A proline sits in a loop of ferrous iron transport protein A from Euryarchaeota, at the edge of a patch of mostly hydrophobic strand and helix residues. That patch is the site for our nanobody. The structures here, and every gain, loss or draw, are computational estimates rather than measurements.

Target: MFPLAFVGEGKRVILKYFAGGHGIFRKLVDMGLNPGSEIFVVRNQMAGPLIISVKGGQIALGRGIAMKIYVEVKE

Starting nanobody: QVQLVESGGGSVQAGGSLRLSCAASGSTSSIFAMGWFRQAPGKEREGVAALLSSSGFTYYADSVKGRFTVSLDNAKNTVYLQMNSLKPEDTALYYCAASPDDIVNLRDEEDYDYWGQGTQVTVSA

Predicted starting complex, target first:
């Protein structure tokens, strides 16, 4: 389990845990980012924001938020 | 507080080109994402293109890929939508939108807080 911010482009991962505040967690849940959700990393240049694909669309995430989202690699 | 003003709309024949501009003013350093939306008569408003201001990442709806290009001039705080190979189906009221939130579904109009007044684009056959 490691931060989403370090996942390379083209990888699929499973959201396991969010280490941030409850307000941001609720917004993520409203966008379909729950524990157990599959995330596909569309863009991550290891600096600046990430682009991820989830059920319901492409989401742009600030790197600070992505550092608090913990994932596991999906085989 | 961000204000957005669109310009550049007009009428062209099919196959023509237009460039829309969206000038941002106010607290523009807080903007995370900017997008273009359009609403055709009798249809719901839809996302056309989006841009992340810090990284330059661009998103396009499938219906406009290869024909439209979004770009940003940071010095002028202005986002452009270059529309080429226009079709009658592109006729719509075009809106510029911006979000200060660092969590944005790029296609979802509800994730954008600031909106321009819209500029009409009409493409005749």
């Amino acid at each position: 389990m490691f931060p989403l911010a370090f996942v390379g482009e083209g990888k699929r991962v499973i959201l396991k845990y969010f280490a941030g505040g409850h307000g941001i967690f609720r917004k993520l849940v409203d966008m379909g980012l729950n524990p157990g959700s599959e995330i596909f990393v569309v863009r991550n240049q290891m600096a600046g924001p990430l682009i991820i694909s989830v059920k319901g669309g492409q989401i742009a995430l600030g790197r600070g938020i992505a550092m608090k989202i913990y994932v596991e690699v999906k085989e | 507080q961000v204000q957005l003003v669109e310009s550049g709309g007009g009428s062209v024949q099919a196959g023509g080109s237009l460039r829309l501009s969206c000038a941002a003013s106010g607290s523009t350093s807080s903007i995370f994402a900017m997008g273009w939306f359009r609403q055709a008569p009798g249809k719901e408003r839809e996302g056309v293109a989006a841009l992340l201001s810090s990284s330059g990442f661009t998103y396009y709806a499938d219906s406009v890929k290869g024909r439209f290009t979004v770009s940003l001039d940071n010095a002028k705080n202005t986002v452009y939508l270059q529309m080429n190979s226009l079709k009658p189906e592109d006729t719509a009221l075009y809106y510029c939108a911006a979000s200060p939130d660092d969590i944005v579904n790029l296609r979802d109009e509800e994730d954008y807080d600031y909106w321009g007044q819209g500029t009409q684009v009409t493409v005749s056959a």

Numbering runs sequentially along each chain, with no antibody scheme. The nanobody's CDR1 and CDR2 gather around the target's Pro49, while CDR3 hydrogen-bonds to the backbone from Gln58 to Gly62. Each design is compared with the baseline, the best design so far.

The first design pairs L52M with D102W. In CDR2, Leu52 rests against the target's Pro49, Ile51 and Ala60, and in CDR3, Asp102 shares a backbone hydrogen bond with the target's Gly62. The pair is expected to hurt badly. No reliable binding arrangement emerges, and neither change can be blamed alone.

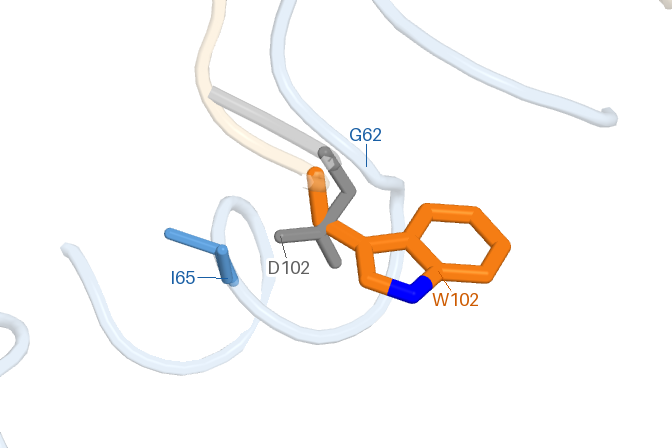
D102W beside the target's Gly62 and Ile65, with the old side chain in gray, the new one in orange and target residues in blue. Each close-up shows one of several predicted models, with close polar atoms joined by dashes; only those that persist from model to model count as bonds in the text.

L52F alone puts an aromatic ring where the leucine meets the target's Pro49, Ile51 and Ala60. This design is far less likely to bind, by the model. Its placement is uncertain, perhaps because a rigid ring does not fit the leucine's space.

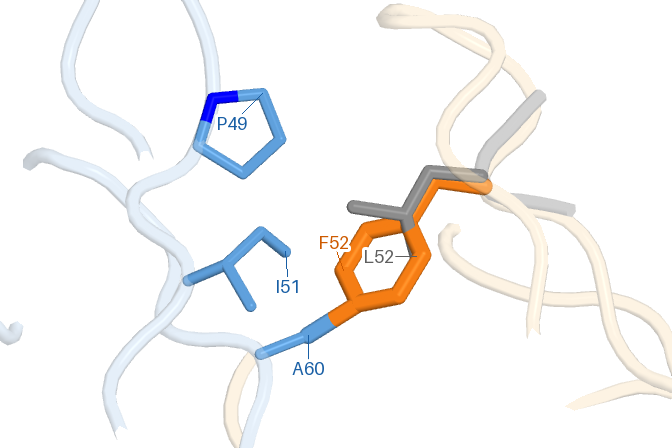
L52F with the target's Pro49, Ile51 and Ala60.

F32A trims the CDR1 phenylalanine that lies over the target's Pro49, Ala60 and Gly62. The predicted chance of binding drops sharply. The complex is no longer well defined, and a methyl group probably leaves too much of that surface uncovered.

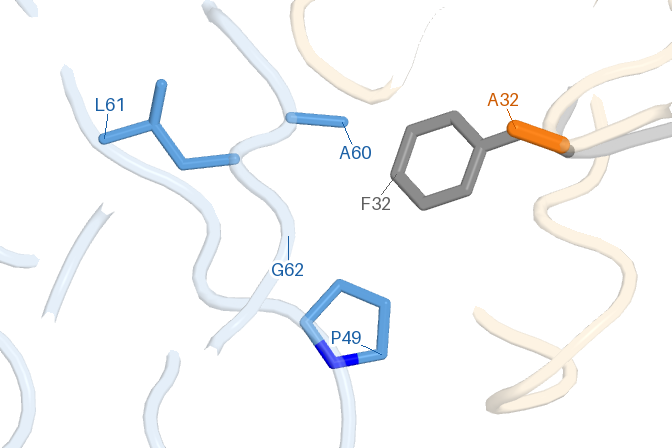
F32A with the target's Pro49, Ala60, Leu61 and Gly62.

Next come L52Y and F57L, replacing the same leucine and a CDR2 phenylalanine that leans on the target's Arg43 and Ile51. Together they are expected to do serious harm. The nanobody finds no convincing position. Tyrosine may share phenylalanine's difficulty at 52, though F57L could contribute.

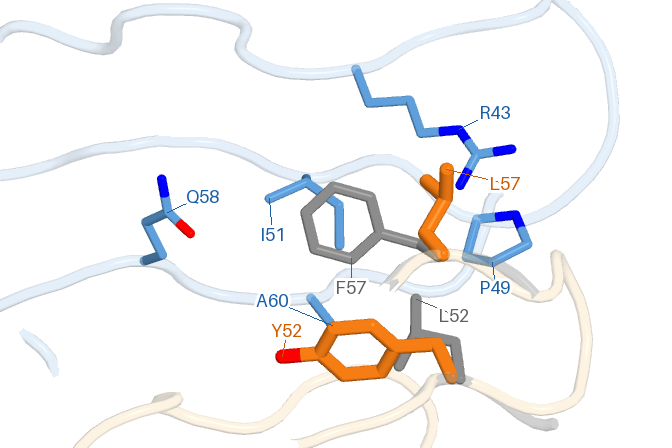
L52Y and F57L laid onto the baseline's pose, near the target's Arg43, Pro49, Ile51 and Ala60.

N105T swaps out a CDR3 asparagine that hydrogen-bonds to the backbone of the target's Gly56. By the model, binding becomes much less likely. There is no dependable structure to inspect, but threonine is shorter and branches next to the backbone, which may not suit this loop.

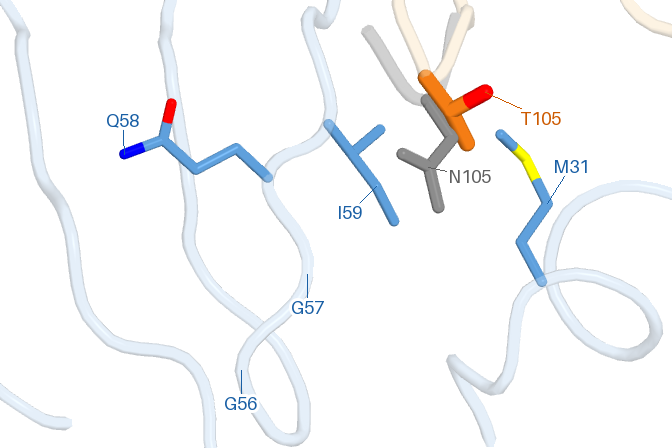
N105T near the target's Met31, Gly56 and Ile59.

D111E lengthens a CDR3 aspartate that only grazes the target's Met31. The change is expected to hurt. Glutamate makes the same faint contact, so the interface offers no explanation.

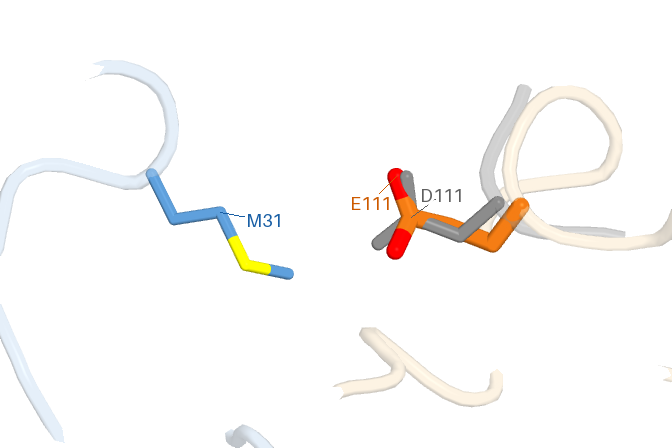
D111E and the target's Met31.

N105I puts a hydrophobic side chain in place of the asparagine bonded to the target's Gly56. The design is less likely to bind, by the model. Isoleucine nestles against the target's Met31 and Ile59, and the nanobody's Arg107 takes over the bond to Gly56. That may soften the cost of a side chain that branches early, as threonine does.

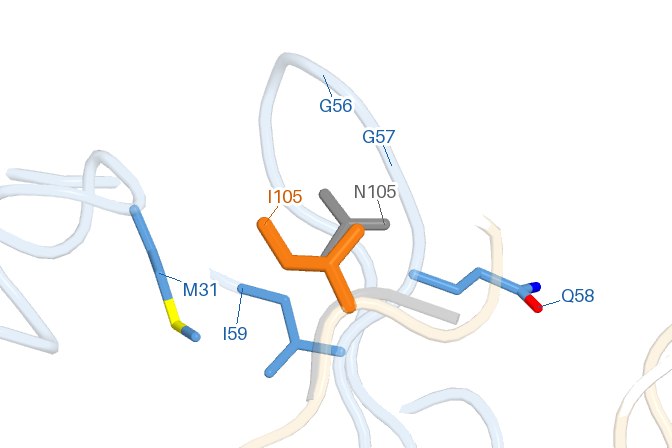
N105I near the target's Met31, Gly56 and Ile59.

L106H alters a CDR3 leucine that touches the target's Ala60 and pairs its backbone with that of Gln58. A large loss is predicted. The model cannot settle on a complex, plausibly because a polar ring sits poorly against this nonpolar part of the strand.

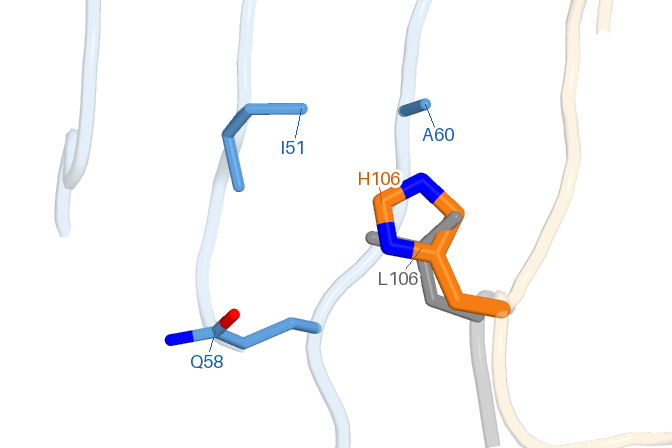
L106H with the target's Ile51, Gln58 and Ala60.

F57E brings a negative charge to the spot where the nanobody's Phe57 meets the target's Arg43 and Ile51. Binding is about as likely as before, by the model. Glutamate forms a salt bridge with Arg43 and a hydrogen bond with the target's Gln45 but leaves Ile51, apparently an even trade. The starting design remains the baseline.

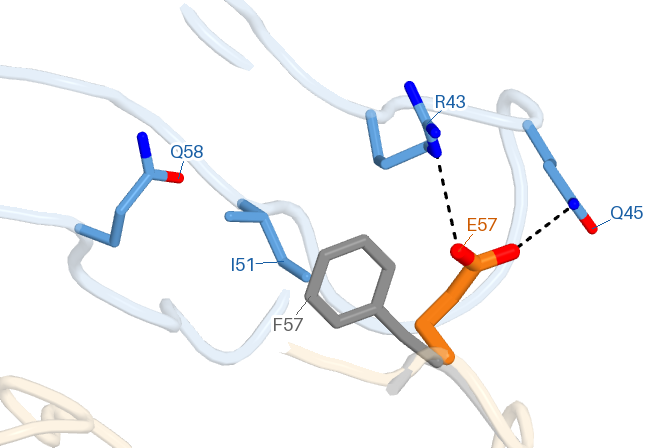
F57E with the target's Arg43, Gln45 and Ile51.

D101R reverses the charge of a CDR3 aspartate that forms a salt bridge with the target's Lys27. It is expected to help, and it becomes the baseline. The contacts do not say why. Arginine puts a positive charge near the positive lysine, the nanobody's Ile103 loses its hold on Lys27, and its Asp102 no longer presses against the target's Gly62.

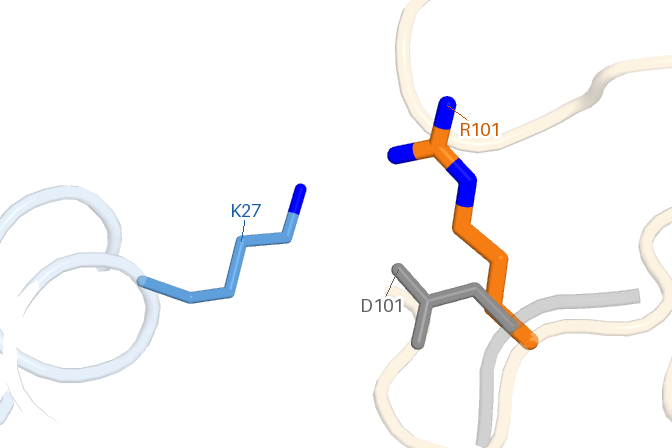
D101R and the target's Lys27.

A33V enlarges a CDR1 alanine that has no consistent contact with the target. The result is far more likely to bind, by the model, and the change is kept. Valine itself just brushes the target's Ala60, but the nanobody's Phe57 now reaches the target's Gln45, and its Leu106 reaches Ile51. The extra bulk may work indirectly, supporting the neighboring loops.

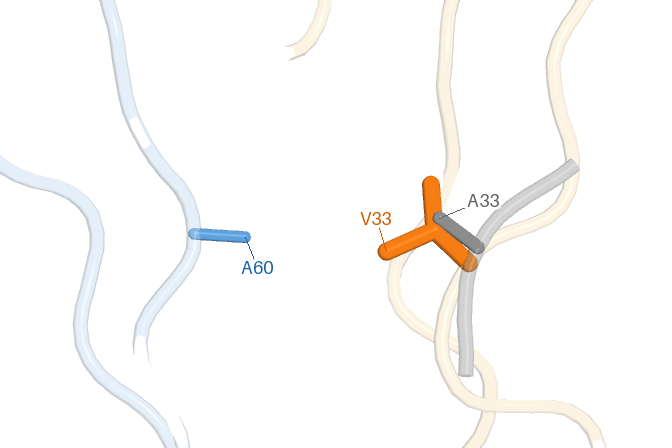
A33V and the target's Ala60.

The next design combines F32N and T58D. The nanobody's Phe32 now covers the target's Pro49, Ala60, Leu61 and Gly62, while its Thr58 in CDR2 skims Arg43 and Ile51. The combination is expected to hurt. Neither new residue keeps a steady contact, and the nanobody's Ser55 and Leu106 slip off the target's Pro49 and Ile51, respectively. Losing the ring is a plausible cause, though the changes are not separated.

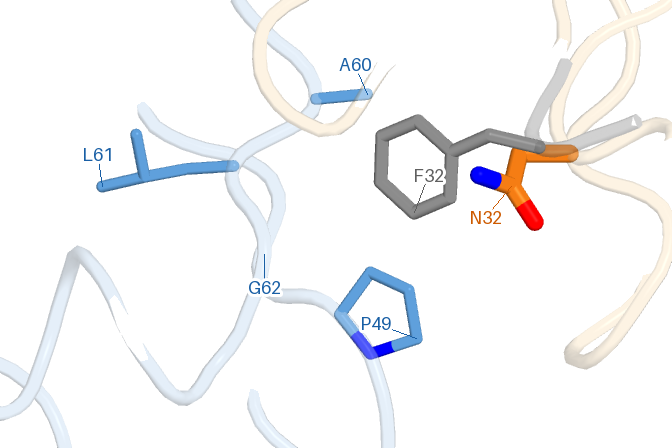
F32N with the target's Pro49, Ala60, Leu61 and Gly62.

F32Y and S55T add a hydroxyl to that ring and a methyl to a CDR2 serine, both of which touch the target's Pro49. The model makes this design less likely to bind. Tyrosine hydrogen-bonds to the backbone of the target's Leu61 and Gly62, and threonine's backbone bonds to Arg43. Packing against the target's Gln45, Gln58 and Ile65 is lost, however, which may outweigh the new bonds.

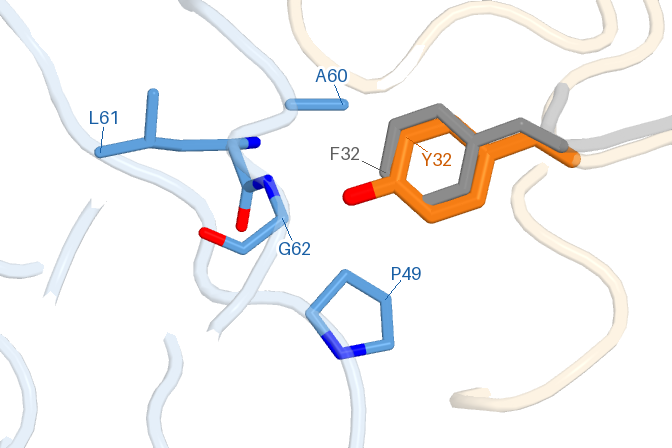
F32Y with the target's Pro49, Ala60, Leu61 and Gly62.

F32K, on its own, sets a flexible, charged chain where the ring spans the target's Pro49 and Ala60 through Gly62. It is expected to hurt. Lysine finds no lasting partner, and the nanobody's Ser55 comes away from Pro49. This surface seems to prefer a flat, nonpolar cover.

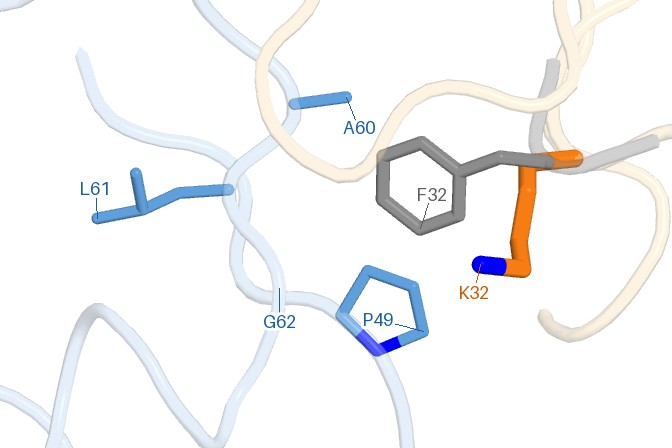
F32K with the target's Pro49, Ala60, Leu61 and Gly62.

T58M lengthens the nanobody threonine lying at the fringe of the target's Arg43 and Ile51. It is expected to make little difference, and the baseline stays. Methionine makes no regular contact. Nearby, the nanobody's Ser55 trades the target's Pro49 for a backbone bond to Arg43, one of several shifts that seem to cancel.

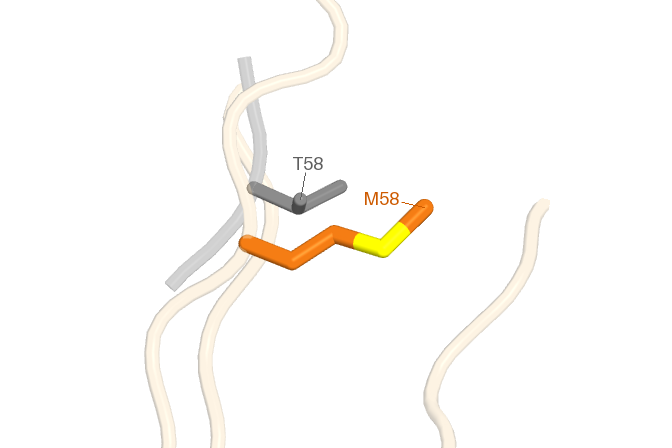
T58M, with no target residue close enough to draw.

F57D arrives with D102E. The nanobody's Phe57 lies against the target's Arg43, Gln45 and Ile51, while its Asp102 bonds to the backbone of Gly62 and touches Ile65. This design is more likely to bind, by the model, and both changes enter the baseline. Asp57 forms a salt bridge with Arg43 and a hydrogen bond with Gln45, and the backbone of the nanobody's Ser55 also bonds to Gln45. Glu102 keeps its backbone bond and rests on Gly62 instead of Ile65. The polar network may help, but F57E made similar contacts without a gain, and neither change here is tested alone.

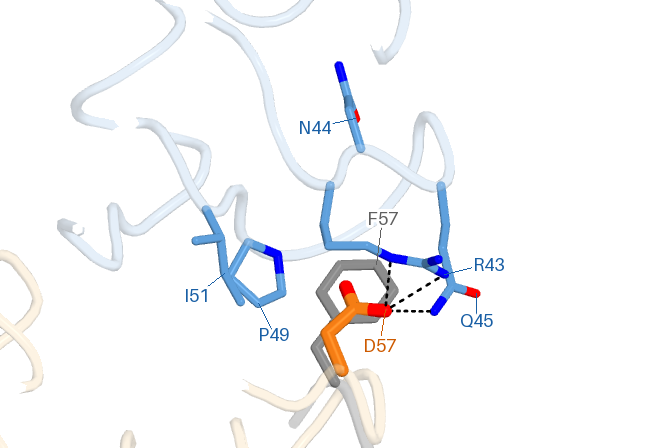
F57D with the target's Arg43, Gln45, Pro49 and Ile51.

N105M replaces an asparagine that, in this baseline, only brushes the target's Met31, Gln58 and Ile59. The predicted likelihood of binding holds level, so the change is not kept. Methionine lies along the target's Met31, Gly56, Gly57 and Ile59. Its unbranched chain may fit better than threonine or isoleucine, although those were tried on an earlier baseline.

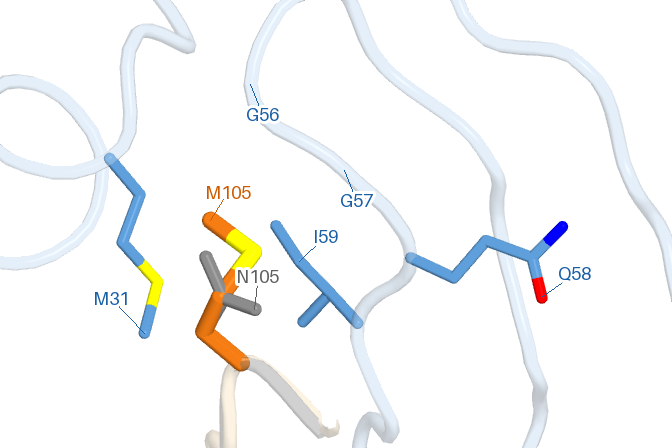
N105M with the target's Met31, Gly56, Gly57 and Ile59.

T58W and L106S enlarge one nanobody side chain and shrink another. Thr58 hardly reaches the target's Ile51, whereas Leu106 sits against Ile51, Gln58 and Ala60. The pair is expected to hurt a great deal. Serine keeps only the backbone bond to Gln58, and tryptophan moves onto the leucine's former partners and Ile59. The nanobody's Leu52 also loses the target's Ala60, and its Ser55 loses Gln45 and Pro49. The large ring may be a disruptive stand-in for leucine, but either change could be responsible.

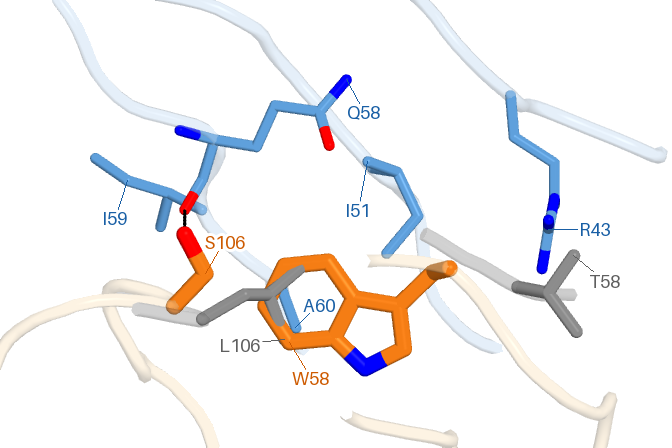
T58W and L106S with the target's Arg43, Ile51, Gln58, Ile59 and Ala60.

The best design overall carries A33V, F57D, D101R and D102E. By the model, it is far more likely to bind than the start, and its interface is predicted with confidence.

Final nanobody: QVQLVESGGGSVQAGGSLRLSCAASGSTSSIFVMGWFRQAPGKEREGVAALLSSSGDTYYADSVKGRFTVSLDNAKNTVYLQMNSLKPEDTALYYCAASPREIVNLRDEEDYDYWGQGTQVTVSA

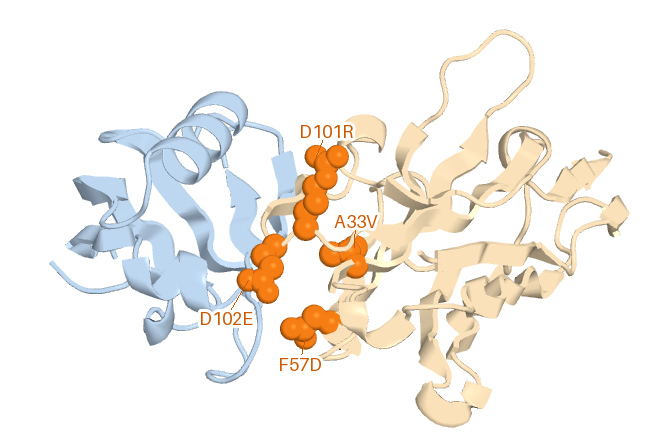
The final complex, with the target in pale blue, the nanobody in pale orange and side chains that differ from the start as orange spheres.

For this target, the predictions favor a closely fitted hydrophobic core: the nanobody's Phe32, Leu52 and Leu106 over the target's Pro49, Ile51 and Ala60, with valine at binder position 33 apparently in support. Binder residues 102, 104 and 106 make backbone hydrogen bonds to the target's Gly62, Ala60 and Gln58. Ile103, never varied, covers the target's helical Lys27, Leu28, Met31 and Ile65.

At the rim, an acid at binder position 57 suits the target's Arg43 and Gln45, with aspartate favored in company with Glu102. Arginine is preferred to aspartate at 101, for reasons the contacts leave open. The predictions argue against small or polar replacements at binder positions 32 and 106, aromatic rings at 52, early branching at 105 and glutamate at 111. They also give no automatic reward for an extra hydrogen bond or salt bridge when packing is given up to make it.